Q: How does a binder grip a surface where greasy side chains, exposed backbone and charges of both signs lie side by side? That is the problem for an 86-residue minibinder against archaeal large ribosomal subunit protein eL8.

The target: MPSYVKFDVSEDLEDQTFEAVETARATGELRIGTNEVTKAVERRNAELVVIAEDVEPPEIVMHLPAICEEKDIPFTFVGKKDDLGRACGIDVYAASVAISEAGDAEDMIEEITDKVKTLKTTE

The starting binder: SPEEEADEAFFERIMQEKVPPKLPEGGGGPPTEEDLAEAEAQAKLERAARIDQAIEAYFAKLSPEQRLKAAARNLRVMRELDRRAR

In silico complex, binder last:
Amino acid sequence: MPSYVKFDVSEDLEDQTFEAVETARATGELRIGTNEVTKAVERRNAELVVIAEDVEPPEIVMHLPAICEEKDIPFTFVGKKDDLGRACGIDVYAASVAISEAGDAEDMIEEITDKVKTLKTTE
Amino acid sequence: SPEEEADEAFFERIMQEKVPPKLPEGGGGPPTEEDLAEAEAQAKLERAARIDQAIEAYFAKLSPEQRLKAAARNLRVMRELDRRAR
């Protein structure tokens, strides 16, 4: 497990996360790509940050957990950057994504946020 | 330093590079205004994600020590360009 992956995410939580990303893509707003995610977090314009676990080299995304904690923004992980890109509806992989406007995903994001808060405190 | 200048020049270039939108091929008739707007929105999202790919390729050629320095320089360039755009 890469050092920037701060807790283990179950398949169920990962599936919820993909569904939330897909829903926000359709009905809300996403920031796709690590520079866009970093800007969104620093501006506090992110409701949830999703980071792929297979980013190599890890220096590309390893700052994200720390700045999310600094800004009190929830973050979670998904296994593969290819799958994350697919959930975003783009033809390229995405190392990280921020949901900046939830749209119809508001309740899903709230549930994911509660789950990751529990995982973070047991780690 | 020459290393710092090279890193920053690369990051500045990829963050400011424009990529034209791809329009659907083989569809019925000429593209509508809605087709063009959708293609532009899609291209913008894909360009932002492709910066990840460009950085990954750049970092692959660096030692771990060089990667830490380059990562800090990437963030500095990103923040500077963001500040200018506001």
């Amino acid at each position: 497990m890469p050092s920037y992956v701060k807790f283990d995410v179950s398949e169920d939580l990962e599936d919820q996360t993909f569904e939330a990303v897909e829903t926000a893509r359709a009905t809300g707003e996403l920031r796709i790509g690590t520079n866009e995610v970093t800007k969104a977090v620093e501006r506090r314009n992110a409701e949830l940050v999703v980071i792929a676990e297979d980013v190599e080299p890890p220096e590309i995304v390893m700052h994200l957990p720390a700045i999310c904690e600094e800004k009190d923004i929830p973050f979670t992980f998904v296994g593969k950057k290819d799958d994350l890109g697919r959930a975003c509806g783009i033809d390229v992989y995405a190392a990280s994504v921020a949901i900046s406007e939830a749209g119809d995903a508001e309740d899903m994001i709230e549930e994911i946020t509660d789950k990751v808060k529990t995982l973070k405190t047991t780690e | 330093s020459p290393e710092e200048e090279a890193d920053e020049a690369f990051f500045e270039r990829i963050m400011q590079e424009k990529v034209p939108p791809k329009l659907p091929e083989g569809g019925g008739g000429p593209p509508t205004e809605e087709d063009l707007a959708e293609a532009e929105a899609q291209a913008k999202l894909e360009r932002a994600a492709r910066i990840d790919q460009a950085i990954e390729a750049y970092f692959a050629k660096l030692s771990p020590e060089q990667r830490l320095k380059a990562a800090a320089r990437n963030l500095r360039v990103m923040r500077e360009l963001d500040r200018r755009a506001r």

A: It has to bury nonpolar surface while finding partners for polar groups that lose their water. All structures and binding changes here are computed, not measured. Each mutant is compared with the working design, the best so far, and residues are the binder's unless assigned to the target.

Q: Which direction does binding move with A49V, D52N and E56D?

A: Downward, by prediction. D52 hydrogen-bonds to target T34 and the backbone of target A95, whereas neutral N52 only grazes that area. The shorter D56 also loses a salt bridge to target K81. These losses probably outweigh V49's new packing against target I90 and V92.

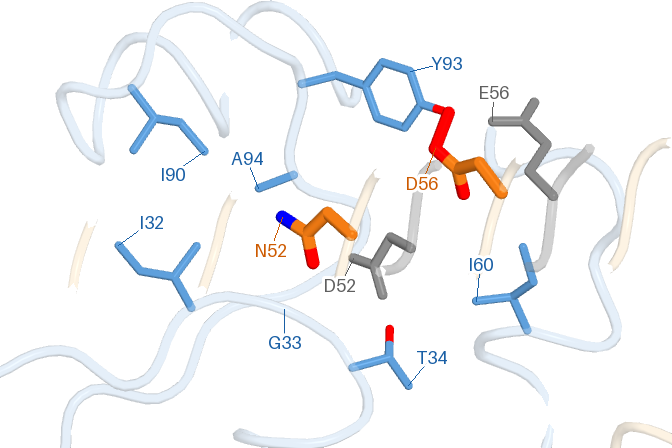
D52N and E56D near target T34, I60 and Y93, with old side chains gray, new ones orange and target residues blue. These views use one predicted model apiece and draw its polar contacts as dashes; a bond that most other predictions lack is treated as absent in the text.

Q: Give me a call on Q42M with M78Y: keep, cut, or indifferent?

A: Cut; predicted binding worsens. M42 cannot reproduce glutamine's hydrogen bonds to target R25 and G89. Y78 gains a hydrogen bond to target E36 but leaves target T38, where flexible methionine may fit better.

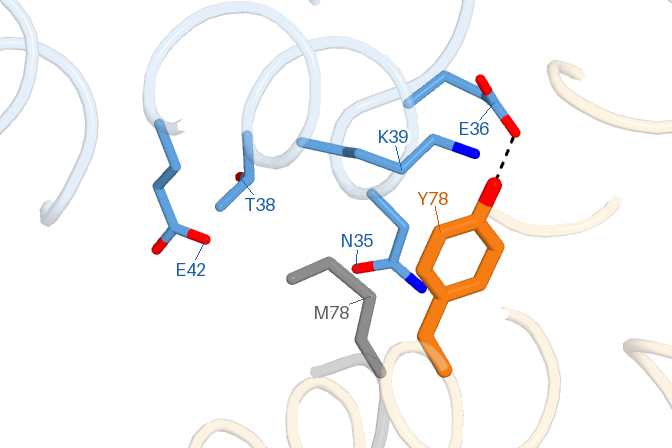
M78Y beside target N35, E36, T38 and K39.

Q: Do R67Q, N74Q and D82E strengthen binding?

A: No, modelled binding gets far weaker. Yet Q67 still lies against target P57 and E59, and E82 keeps the salt bridge to target R43, though it leaves target K39. Position 74 shifts a glancing contact from target N35 to I60. These small changes don't explain the drop.

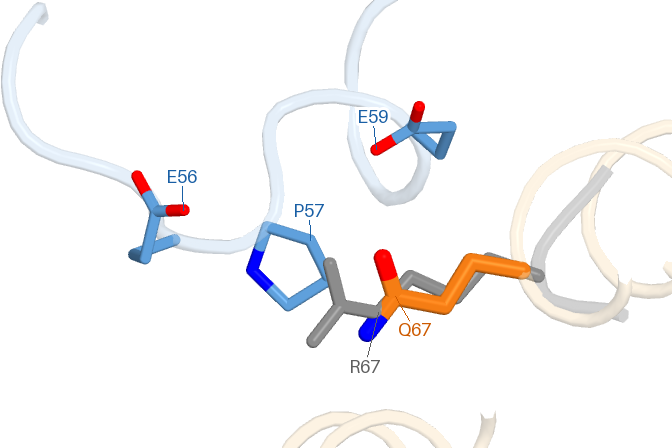
R67Q beside target P57 and E59.

Q: Is binding lost with E46L and R67L?

A: Yes, it is expected to decline. L67 retains arginine's packing partners, but L46 loses touch with target I90 and D91, and D52 slips off target A95. Adding nonpolar side chains evidently doesn't guarantee more packing.

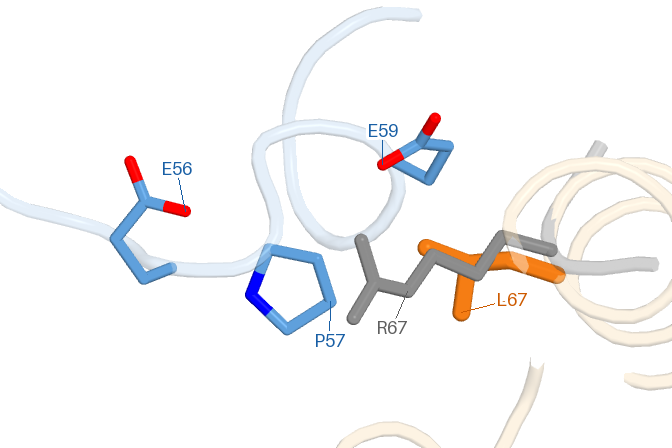
R67L beside target P57 and E59.

Q: Would you keep the mutant with E46V and A48G, or drop it?

A: Keep it; predicted binding improves, and it becomes the working design. V46 gives up a hydrogen bond to the backbone of target D91 but stays against target I90. It also removes a negative charge beside that aspartate, plausibly easing repulsion. G48, like alanine, only brushes the target.

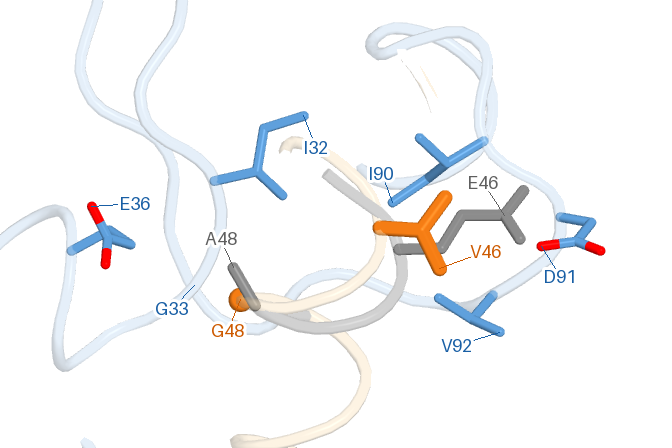
E46V and A48G near target I32, G33, I90 and D91.

Q: Which way does binding go with Q42L, R47I and E56R?

A: Sharply downward, in the prediction. L42 forfeits glutamine's hydrogen bonds, while R56 stays on target I60 but loses its links to target K81 and Y93. R47 had little contact to lose. The missing polar bonds may matter collectively.

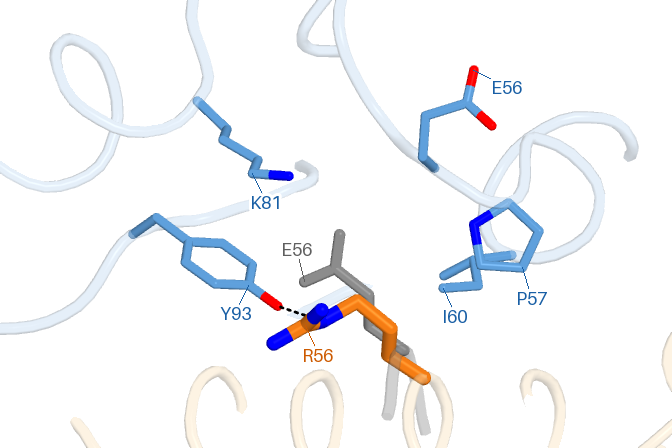
E56R near target I60, K81 and Y93.

Q: What's your call on A37E with V46I?

A: Indifferent; computed binding is flat, so neither carries forward. Position 37 makes no lasting contact, and isoleucine meets target I90 as valine does. Both branch close to the backbone, unlike leucine, which may suit this spot.

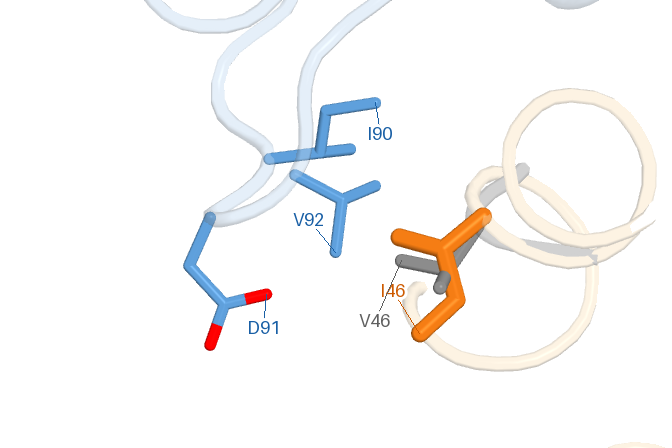
V46I beside target I90, D91 and V92.

Q: Do R47Y, E56K and R79H strengthen binding?

A: No, predicted binding stays about the same, and the working design stands. Y47 remains peripheral, and H79 trades a salt bridge with target E42 for a hydrogen bond and packing. K56 loses glutamate's contacts and puts a positive charge near target K81. Either those contacts are dispensable or the other replacements compensate.

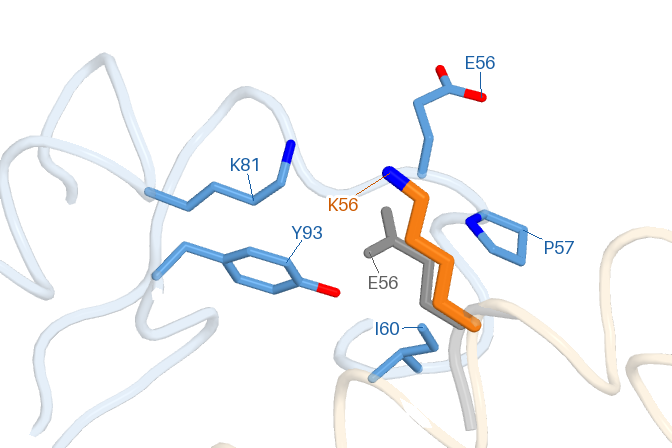
E56K near target I60, K81 and Y93.

Q: Is binding lost with L75F, R79L and D82K?

A: Yes, modelled binding falls steeply. F75 reaches beyond target H63 to T38 and I67, but the salt bridges from R79 to target E42 and from D82 to target R43 vanish. K82 now faces that arginine with a like charge, so poor charge matching is a likely cause.

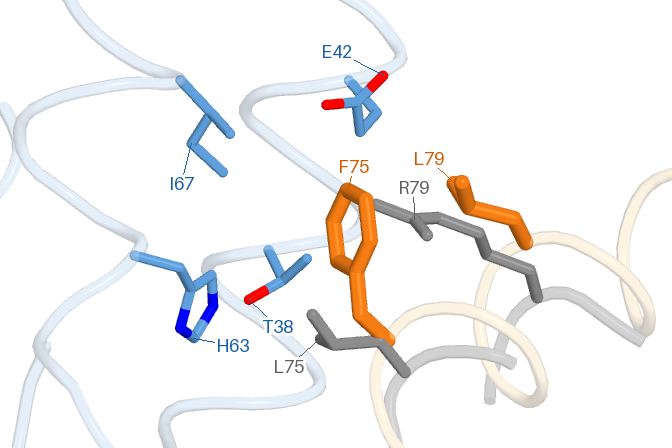
L75F and R79L near target T38, E42, H63 and I67.

Q: Would you keep or drop F59W with R86H?

A: Drop it; predicted binding suffers badly. Tryptophan covers target P57, E59 and I60 just as phenylalanine does, and H86 removes a like charge near target R43. N74 loses a hydrogen bond to target N35, so the larger ring may shift the binder, but the contacts give no clear answer.

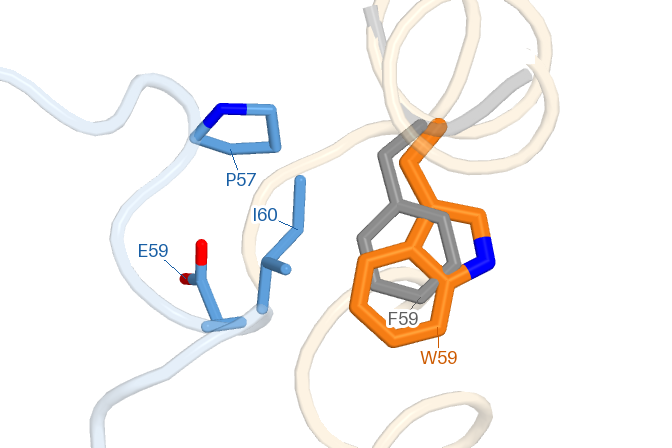
F59W beside target P57, E59 and I60.

Q: Where does binding move with E56R, F59Q and L68E?

A: Far downward, as computed. R56 again lacks glutamate's polar links, and Q59 holds only target P57, leaving target E59 and I60. E68 stays marginal. Losing the aromatic face over a largely nonpolar patch probably contributes.

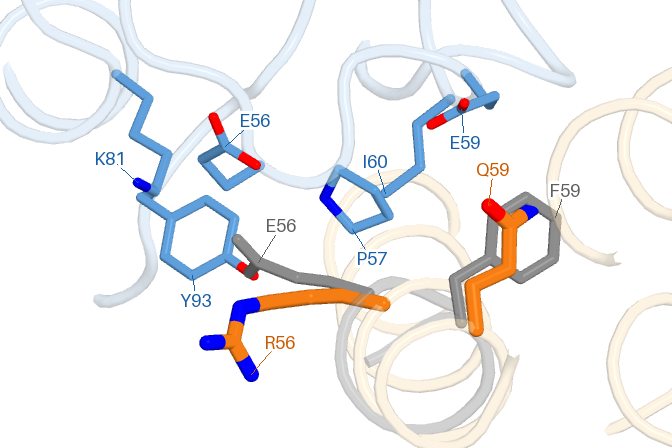
E56R and F59Q near target P57, I60 and K81.

Q: L45A with I55M: keep, cut, or indifferent?

A: Keep; predicted binding improves, and both join the working design. A45 sheds leucine's packing against target R25 and I32, while M55 stays on target I60. Meanwhile A49 and D52 settle against target A94 and A95, suggesting that the binder's second helix seats better. Neither replacement can take sole credit.

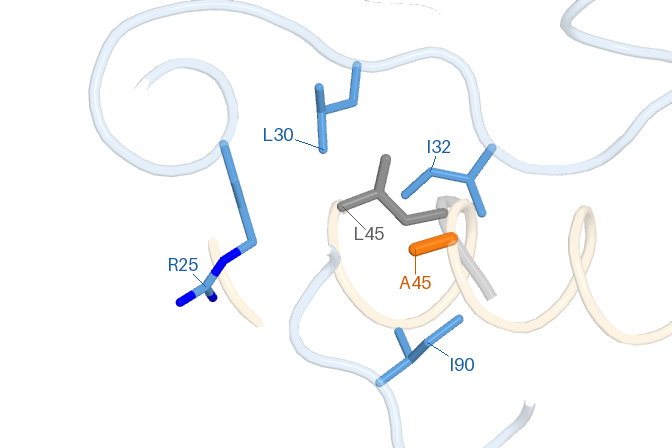
L45A near target R25, I32 and I90.

Q: Do I51Y, R67F and M78S strengthen binding?

A: No, it is predicted to be far weaker. This mutant cannot be placed reliably, so its contacts are unknown. Serine is probably too small to replace M78 against target N35, T38 and K39, but either new ring could also interfere.

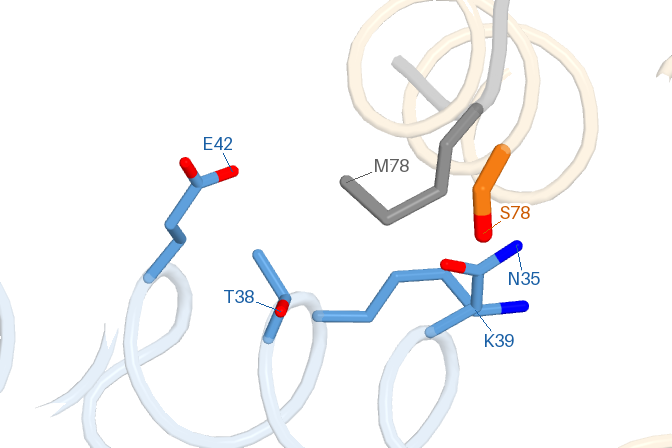
M78S, overlaid on the working design's pose, near target N35, T38 and K39.

Q: Is binding lost with E12R, Q42H and R47Q?

A: No, a gain is predicted, and all three enter the working design. Positions 12 and 47 have no persistent contact before or after, and H42 loses a hydrogen bond to the backbone of target G89. The contacts leave this gain unexplained.

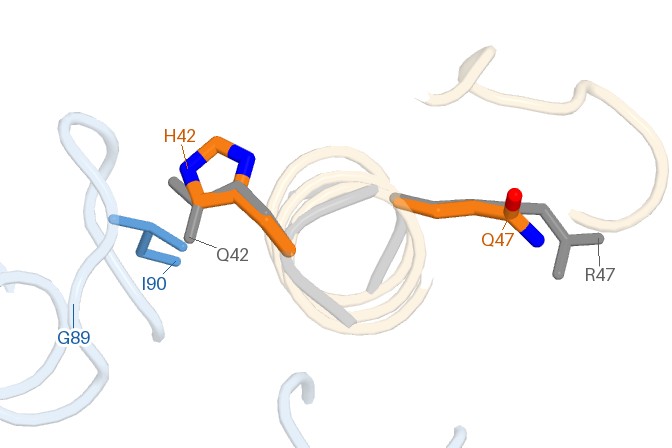
Q42H and R47Q with target G89 and I90.

Q: Would you keep E56R with F59E?

A: Drop it; expected binding suffers greatly. R56 turns the salt bridge with target K81 into a like-charge pairing, and both positions let go of target I60. E59 also brings an acid toward the target's own E56 and E59, which probably adds repulsion.

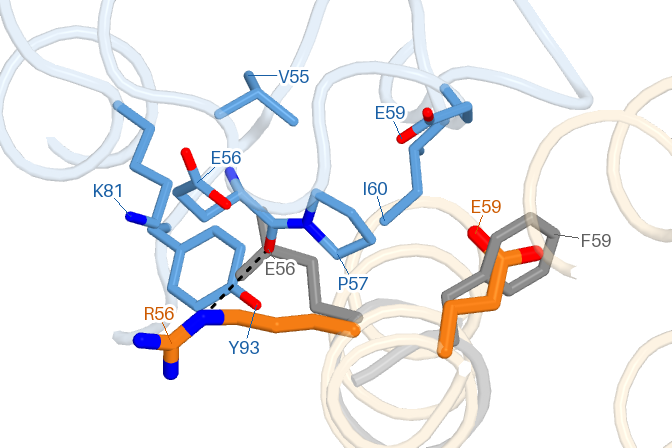
E56R and F59E near target P57, E59, I60 and K81.

Q: Which direction does binding take with R67Q and D82E?

A: Neither; it is predicted to stay flat, so the working design is unchanged. Q67 retains its packing, and E82 still pairs with target R43. The earlier mutant with these two also carried N74Q, which casts suspicion on that replacement, although the surrounding design differs.

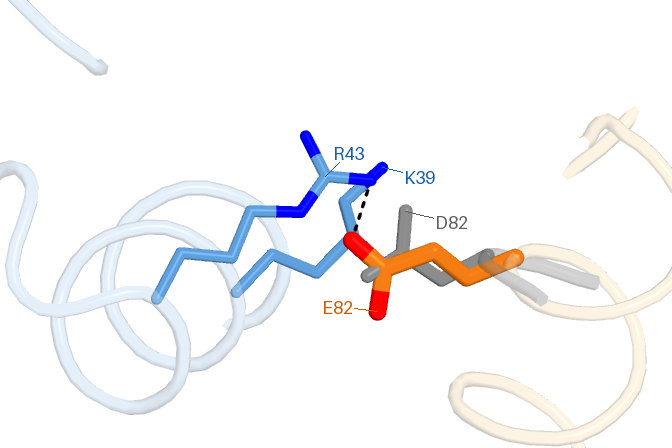
D82E beside target K39 and R43.

Q: And your call on G48A with P64L?

A: Indifferent; modelled binding is level, and neither is adopted. Both positions only skim the target, before and after. That restoring alanine seems harmless hints that E46V drove the earlier gain.

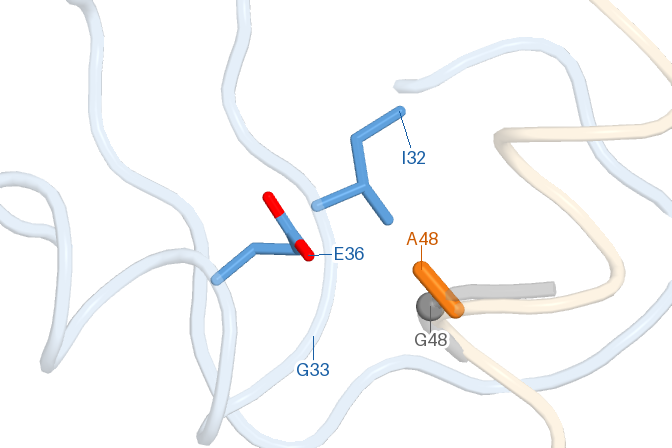
G48A near target I32, G33 and E36.

Q: Which design comes out best?

A: The one carrying E12R, Q42H, L45A, E46V, R47Q, A48G and I55M. It is predicted to bind far better than the start, with a confidently modelled interface.

Its sequence: SPEEEADEAFFRRIMQEKVPPKLPEGGGGPPTEEDLAEAEAHAKAVQGARIDQAMEAYFAKLSPEQRLKAAARNLRVMRELDRRAR

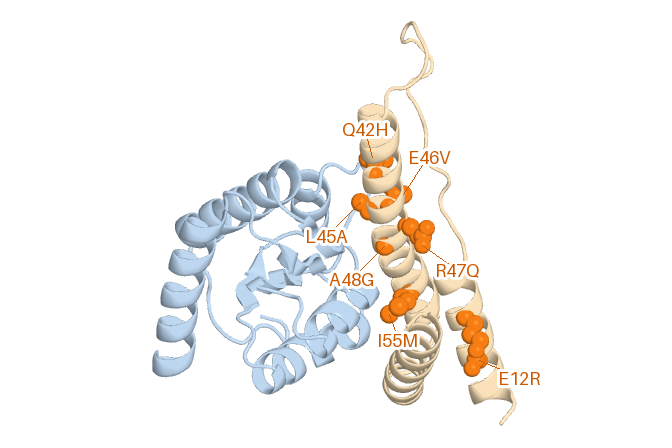
The final complex, with the target pale blue, the binder pale orange and side chains that differ from the start as orange spheres.

Q: So what does this target want from a binder?

A: On the second helix, the predictions favor a small residue at 45 together with methionine at 55, valine or isoleucine at 46 against target I90, and phenylalanine at 59 over target P57 and I60. Aspartate at 52 supplies hydrogen bonds to target T34 and A95. Glutamate at 56 pairs with target K81 and Y93, though lysine is tolerated in one combination.

On the third helix, they favor retaining N74 at target N35, L75 on target H63 and M78 against target T38 and K39, with R79 or a hydrogen-bonding substitute facing target E42 and an acid at 82 facing target R43. They disfavor mutants that replace F59, put arginine at 56, or remove the salt bridges at 79 and 82 together. Since replacements always come in groups, each preference remains an inference.